Fitting a minibinder to the methyltransferase tdiE

The site on methyltransferase tdiE from Colletotrichum poses a mixed chemical problem. Nonpolar side chains from a helix and a strand lie among charged residues and exposed backbone, so a binder must cover a greasy surface while compensating any polar groups it takes out of water. All structures and outcomes here are computed, not measured, and may be mistaken.

Target sequence: MRSNLEPGGWVELQEVDLYPTSDDETLKPDSNLIKWCNLLQEASNKFGRPFFRIAPLKDVMTEVGFVDVSLTVTKWPSNAWPKDKKWKEIGIWNGENMMNGLEGFSMAALTRGHDWTREEVNVFLIDVRKEIKDKNTHAYWPVYFITGRKPEKDTTA

Starting 65-residue minibinder: MEEFVKLIVELLRRVYERYGLAPLAHVIRIIMERTGVTEEDLLKFMNEEDKKVLERIKEREGEPF

The two are predicted to dock like this:
């Protein structure tokens, strides 16, 4: 772990995109999974905590004086749909995390943000869970990693 | 630590200038969670305008961080 007090201190920002995508168009824009994302974004806007992708921060960090600024994008699959063993294992992990947290993550947004009853939320989440588990939908969440370091003041001495 | 936090304050100021209040609130949350920098740390290097912006975030969200 880099020390923030040392010359060359590093910051690492990690953020999962709210919206999944697919490379082969199997995730449709009118899917219940995308509808779920839209509802979350709308609620977050109302709460004053909009989801904001951090990818543009790479340029901002460079502009304000961070050096060695790098953006890496990793794909977290929705489930075990990838054929490659590494990505399949990541997808199993991500899918389980989503299943375990889906209700808690969604309930405040949909009840307080959209005035749904808890029963309406639970019924809708049935469809969302089905889409997350659907191996024919090759969805993944982009994950952004931005690193940058504090420049050293004077390296000539 | 002081130079690092000053750089973060400059970053936050630029985010507000370019993207506005709501994206700033999001970025502050991420930075505090990922770097361990506290509001107290940030306040040491914020000017009066920065502090007013921070207060506007709190008015919209209560305790956003």
């Amino acid at each position: 772990m880099r020390s923030n007090l040392e010359p060359g201190g590093w910051v690492e920002l990690q953020e999962v995109d709210l919206y999944p995508t697919s490379d082969d168009e199997t995730l449709k824009p009118d899917s219940n999974l995308i509808k779920w994302c839209n509802l979350l974004q709308e609620a977050s806007n109302k709460f004053g905590r909009p989801f904001f992708r951090i990818a543009p921060l790479k340029d901002v960090m460079t502009e304000v004086g961070f050096v060695d600024v790098s953006l890496t994008v990793t794909k977290w699959p929705s489930n075990a749909w990838p054929k490659d063993k590494k990505w399949k294992e990541i997808g199993i992990w991500n899918g389980e995390n989503m299943m375990n947290g889906l209700e808690g993550f969604s309930m405040a947004a949909l009840t307080r943000g959209h005035d749904w009853t808890r029963e309406e939320v639970n019924v809708f989440l049935i469809d969302v869970r089905k889409e997350i588990k659907d191996k024919n939908t090759h969805a993944y969440w982009p994950v952004y990693f931005i690193t940058g370091r504090k420049p050293e003041k004077d390296t000539t001495a | 630590m002081e130079e690092f936090v000053k750089l973060i304050v400059e970053l936050l100021r630029r985010v507000y200038e370019r993207y506005g209040l709501a994206p700033l609130a999001h970025v502050i949350r991420i930075i505090m969670e990922r770097t361990g920098v506290t509001e107290e740390d940030l306040l040491k290097f914020m000017n009066e305008e920065d502090k007013k912006v921070l207060e506007r975030i709190k008015e919209r969200e209560g305790e956003p961080f």

Initially, the binder's first helix lies along target Val60, Met61 and Val64, its second reaches target Val11, Gln14 and Phe52, and its fourth meets target Arg49. Each round edits the binder's running best and is compared with it.

Round 1 makes p.Arg14Tyr, and the modelled interface deteriorates sharply. Binder Arg14 rests against target Val60 and Val64, where a rigid ring may fit less well than a flexible chain. The variant cannot be placed reliably, so this remains conjecture.

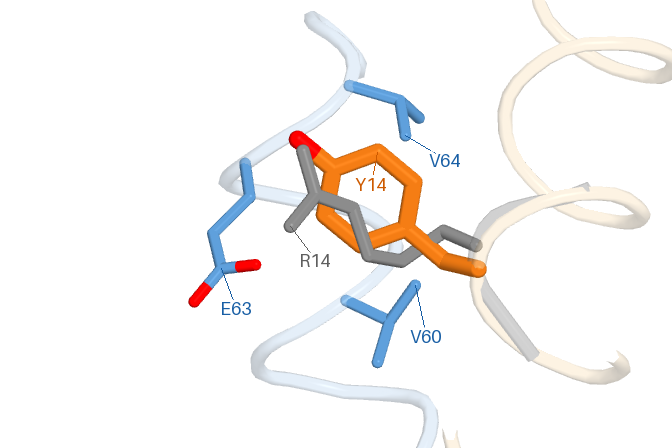
The edit p.Arg14Tyr, with the old side chain gray, the new one orange, and target Val60, Glu63 and Val64 blue. Throughout, dashed lines are the polar contacts of just the one model drawn; a bond that most other predictions lack is treated as absent in the text.

Round 2, p.Leu7Ile + p.Glu61Phe, is predicted to be neutral. Binder Ile7 keeps target Phe66 while trading Gly65 and Lys150 for Val64 and Pro151. Binder Phe61 gives up a salt bridge to target Arg49 and leans on Gly48. Gains and losses may cancel, and the starting design stays.

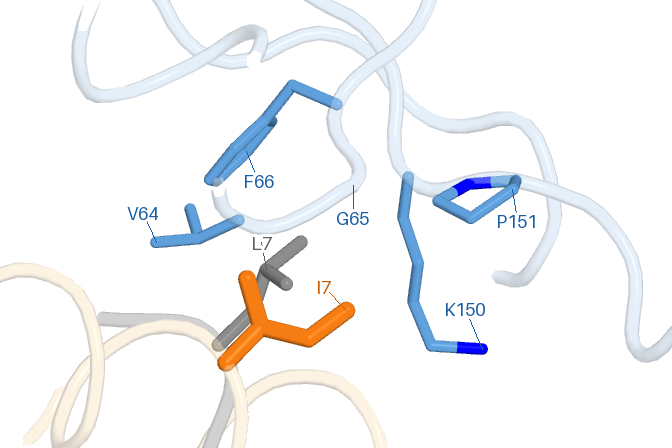
The edit p.Leu7Ile beside target Val64, Phe66 and Pro151.

With p.Met1Ser + p.Leu11Phe, the design in round 3 is predicted to bind better. Binder Leu11 reaches only target Val60 and Met61, whereas phenylalanine adds Leu13, Leu57, Val64 and Phe66. Binder Ser1 loses methionine's contact with target Leu5, so fuller packing of the nonpolar hollow between helix and strand is the likelier explanation. Both edits are carried forward.

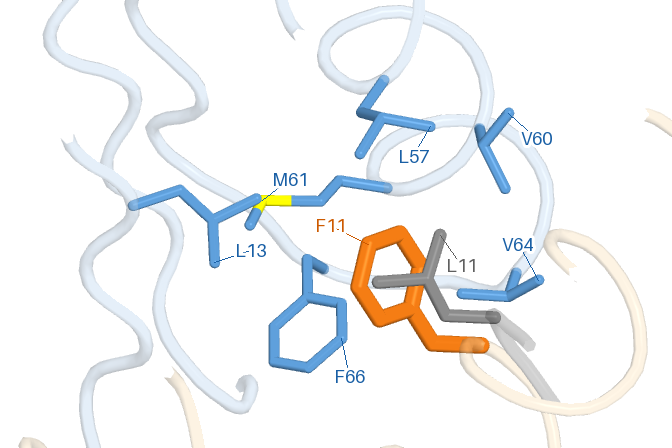
The edit p.Leu11Phe among target Leu13, Val60, Met61 and Phe66.

In round 4, p.Leu7Val + p.Lys44Leu is predicted to be strongly deleterious. The shorter binder Val7 keeps target Phe66 but loses Val64, Gly65 and Lys150, and neighbouring packing on the target strand thins. Binder position 44 makes no lasting contact either way, which casts suspicion on the valine.

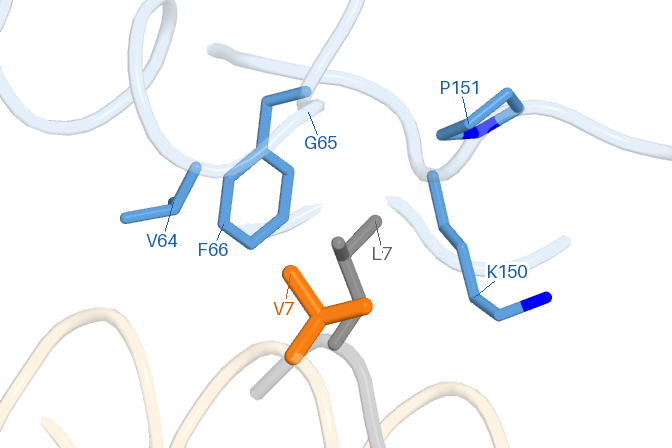
The edit p.Leu7Val near target Val64, Gly65, Phe66 and Lys150.

Round 5 brings p.Glu3Asn + p.Tyr19Asn and is predicted to bind far worse. Binder Glu3 loses its salt bridge to target Lys150, and the binder ring that covers target Phe52 and Leu57 becomes a small amide that only grazes Leu57. Either loss could be responsible.

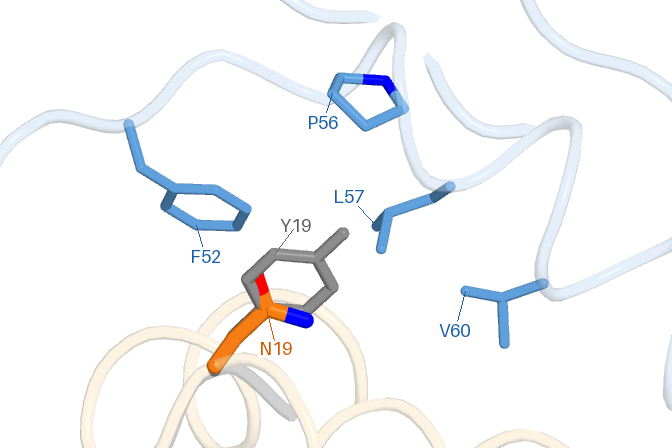
The edit p.Tyr19Asn beside target Phe52 and Leu57.

Round 6 tries p.Val27Ile + p.Ile30Ser, and the modelled interface holds level. Binder Ile27 settles against target Leu57, while binder Ser30 largely withdraws from target Leu13. Added bulk at one position may offset its removal at the other; neither edit is kept.

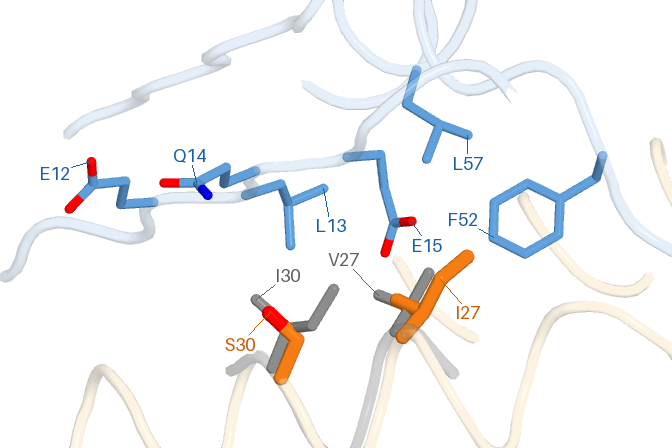
The edits p.Val27Ile + p.Ile30Ser with target Glu12, Leu13 and Leu57.

For round 7, p.Leu7Val + p.Tyr19Phe is predicted to be very harmful. Binder Val7 again touches only target Phe66, and binder Phe19 exchanges target Phe52 for Pro56. The binder shifts, and its Phe4 leaves target Gly9 and Trp10. Valine again looks too short, though it is not tested alone.

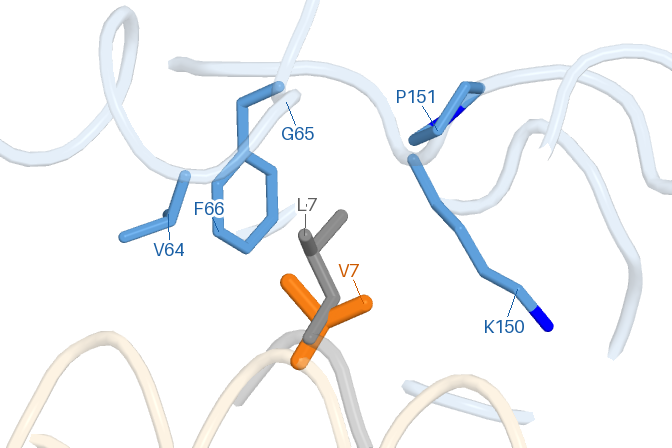
The edit p.Leu7Val facing target Val64, Phe66 and Lys150.

Round 8 introduces p.Ile30Gln + p.Phe45Met, and the modelled interface improves. Binder Gln30 preserves packing on target Leu13 and adds a hydrogen bond to the backbone of target Gln14. A carbon stem ending in an amide plausibly suits this partly polar strand. Binder position 45 has no persistent target contact, though an indirect effect is possible. Both edits enter the running best.

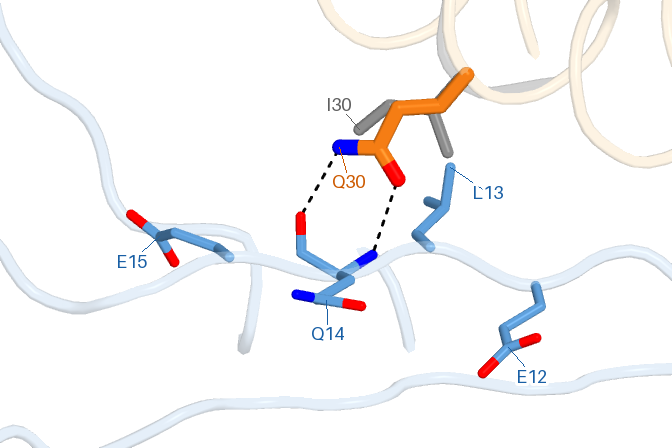
The edit p.Ile30Gln against target Leu13 and Gln14.

The pair in round 9, p.Leu7Met + p.Gln30Leu, is predicted to be harmless. Binder Met7 retains leucine's partners and adds target Pro151. Binder Leu30 forfeits the backbone hydrogen bond, but binder Thr35 forms one to target Glu12, perhaps compensating. The running best is unchanged.

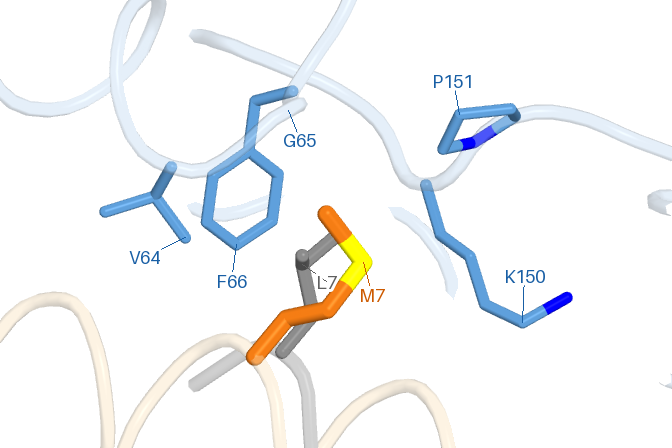
The edit p.Leu7Met beside target Phe66, Lys150 and Pro151.

After p.Val15Leu + p.His26Ala in round 10, predicted binding is much the same. Binder Leu15 sits more fully on target Leu57 and Val60. Removing the histidine ring loses a contact with target Phe52, which binder Tyr19 picks up. The apparent trade is not kept.

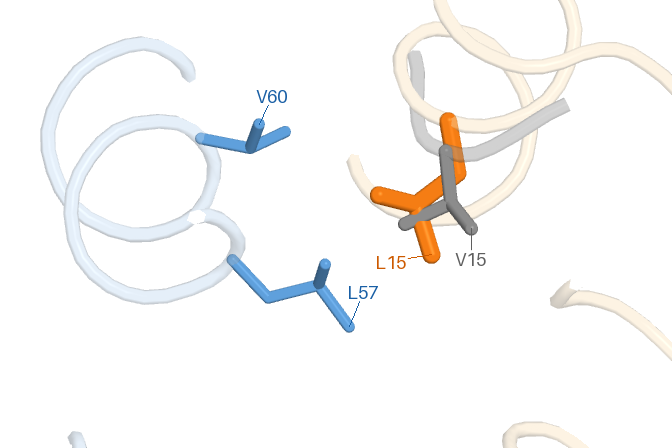
The edit p.Val15Leu with target Leu57 and Val60.

Round 11, p.Glu17Gln + p.Arg18Lys, is predicted to be neutral and is set aside. Binder position 17 has no regular target partner, and lysine maintains arginine's salt bridge to target Glu63.

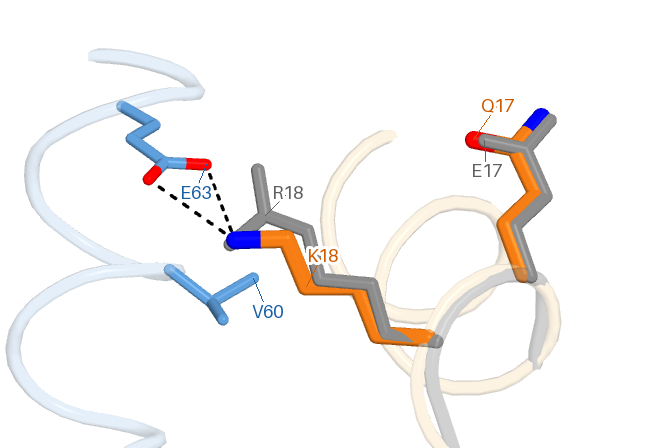
The edits p.Glu17Gln + p.Arg18Lys near target Val60 and Glu63.

In round 12, p.Glu61Tyr leaves predicted binding about level. Binder Glu61 only brushes target Arg49 here, while tyrosine packs against and hydrogen-bonds to target Gly48 and Arg49. The contacts do not explain why this brings no gain, and glutamate stays.

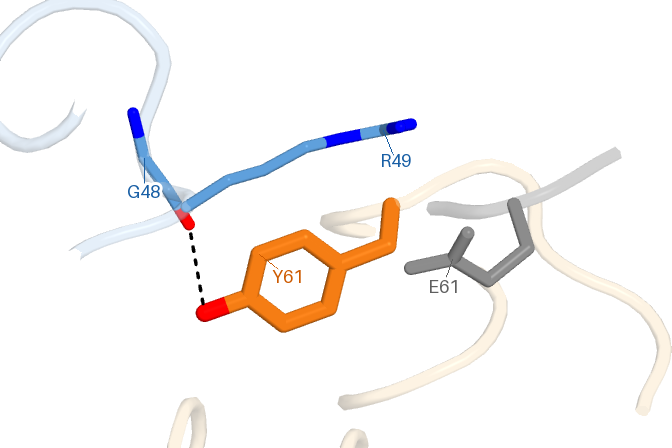
The edit p.Glu61Tyr beside target Gly48 and Arg49.

Round 13 makes p.Arg18Lys alone, which is predicted to be harmless. The salt bridge to target Glu63 survives, suggesting that either positive side chain serves. The running best retains arginine.

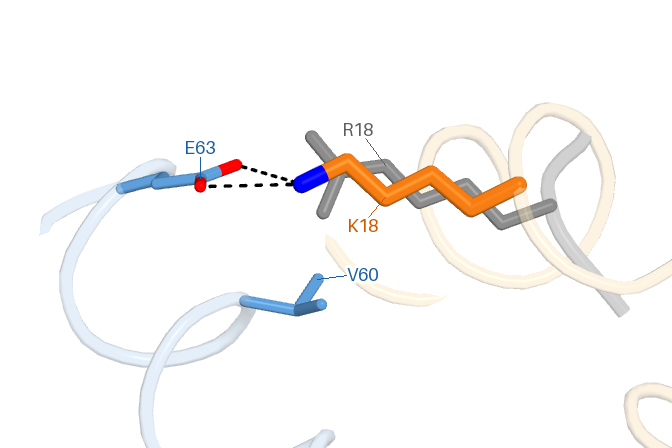
The edit p.Arg18Lys with target Val60 and Glu63.

With p.Phe11Leu + p.Gln30Ile in round 14, the modelled interface deteriorates. Both edits restore starting residues: binder position 11 loses target Leu13 and Leu57, and position 30 loses its bond to the target backbone. Since binder Ser1 and Met45 remain, this supports a contribution from the phenylalanine, the glutamine or both.

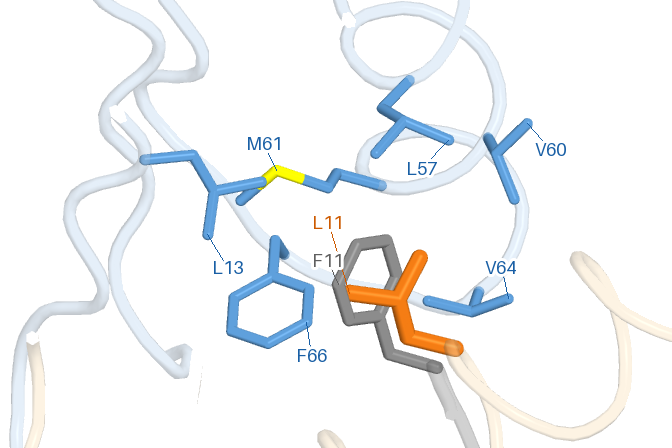
The edit p.Phe11Leu among target Leu13, Leu57, Val60 and Met61.

Round 15 tests p.Arg34Tyr, and it is predicted to be beneficial. Binder Arg34 makes a salt bridge to target Glu12 and a hydrogen bond to Gln14; tyrosine instead lies across target Trp10, Val11 and Glu12. Binder His26 also gains a hydrogen bond to the backbone of target Gln14. Covering the strand may be worth more than polar links that compete with water. The edit is carried forward.

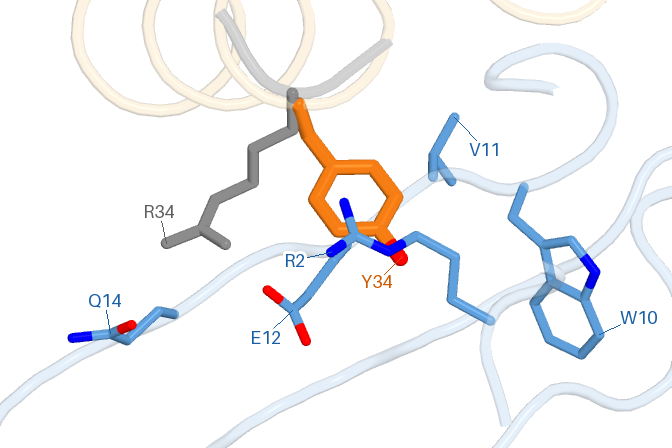
The edit p.Arg34Tyr over target Trp10, Val11, Glu12 and Gln14.

In round 16, the design with p.Val15Lys + p.Arg18Phe is predicted to bind much worse. No dependable bound arrangement emerges. The old contacts suggest two costs: a charge replaces valine beside nonpolar target Leu57, and phenylalanine cannot form the salt bridge to target Glu63.

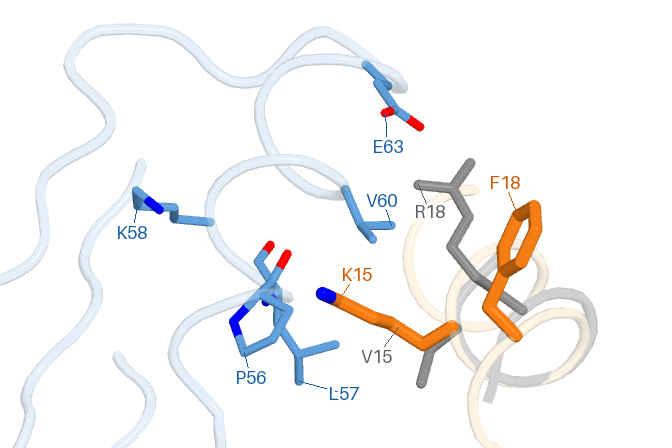
The edits p.Val15Lys + p.Arg18Phe laid onto the earlier design's pose, near target Leu57 and Glu63.

Round 17 applies p.Ser1Pro + p.Ile31Met, with little effect on predicted binding. Binder position 1 loses only a glancing touch on target Lys150. Binder Met31 keeps target Leu13 and adds Val11, apparently without benefit, so neither edit is adopted.

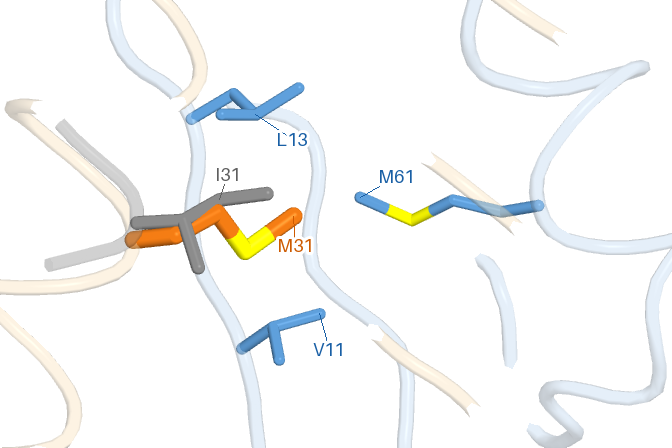
The edit p.Ile31Met beside target Val11, Leu13 and Met61.

Under p.Phe4Thr + p.Glu61Trp in round 18, the modelled interface deteriorates greatly. Binder Thr4 keeps target Lys150 but loses Gly9, Trp10 and Val11, and binder Trp61 replaces the salt bridge to target Arg49 with packing. Other aromatics at position 61 appear tolerated, so losing the phenylalanine probably matters more.

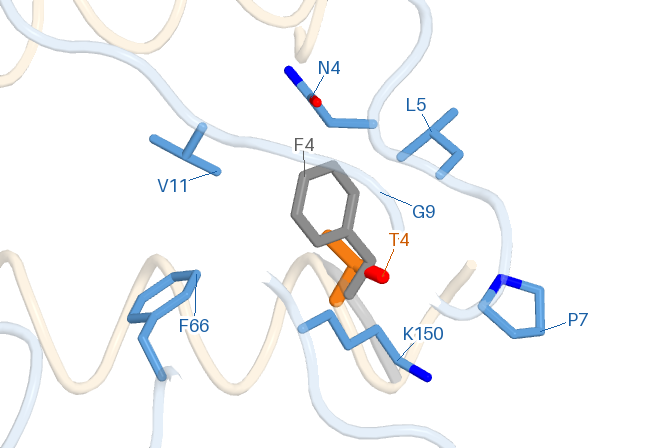
The edit p.Phe4Thr near target Gly9, Val11 and Lys150.

Round 19, p.Phe4Asn + p.Phe11Ser, is predicted to be severely deleterious. The variant has no trustworthy placement. Small polar residues replace the binder rings that cover target Val11, Leu13 and Met61, presumably stripping out much of the nonpolar core.

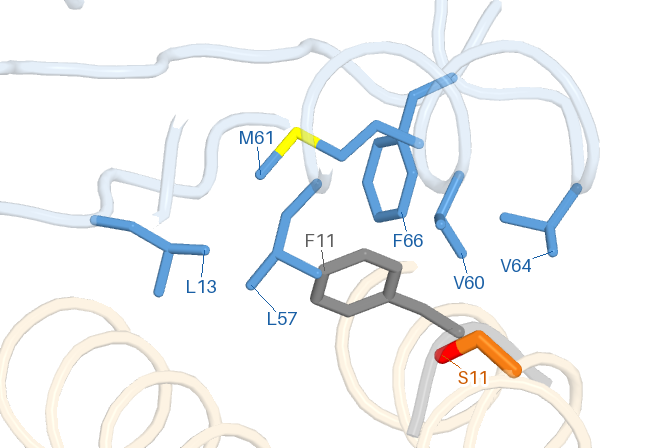
The edit p.Phe11Ser laid onto the earlier design's pose, among target Leu13, Met61 and Phe66.

The overall best is the design from round 15, carrying p.Met1Ser + p.Leu11Phe + p.Ile30Gln + p.Arg34Tyr + p.Phe45Met. It is predicted to bind far better than the start, with a confidently modelled interface.

Final sequence: SEEFVKLIVEFLRRVYERYGLAPLAHVIRQIMEYTGVTEEDLLKMMNEEDKKVLERIKEREGEPF

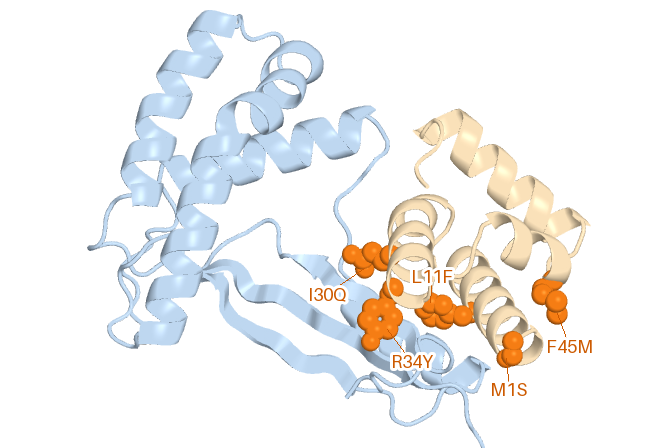
The final complex, with the target pale blue, the binder pale orange and side chains that differ from the start as orange spheres.

For this target, the predictions favor a bulky nonpolar face on the binder's first helix: phenylalanine at position 4 over target Trp10 and Val11, leucine or a similarly sized residue at 7 against target Phe66, and phenylalanine at 11 between the target's helix and strand. Along that strand, they favor glutamine at binder position 30 to bond with the backbone and tyrosine at 34 to cover it. At the rim, they favor keeping binder Arg14 and a positive charge at 18 near target Glu63, with binder Tyr19 and a nonpolar residue at 15 against target Leu57.

Extra contacts from binder positions 31 and 61 bring no predicted gain. The changes to avoid, mostly inferred from paired edits, are small polar residues at binder positions 4, 11 and 19, valine at 7, a charge at 15, and aromatic rings in place of the arginines at 14 and 18.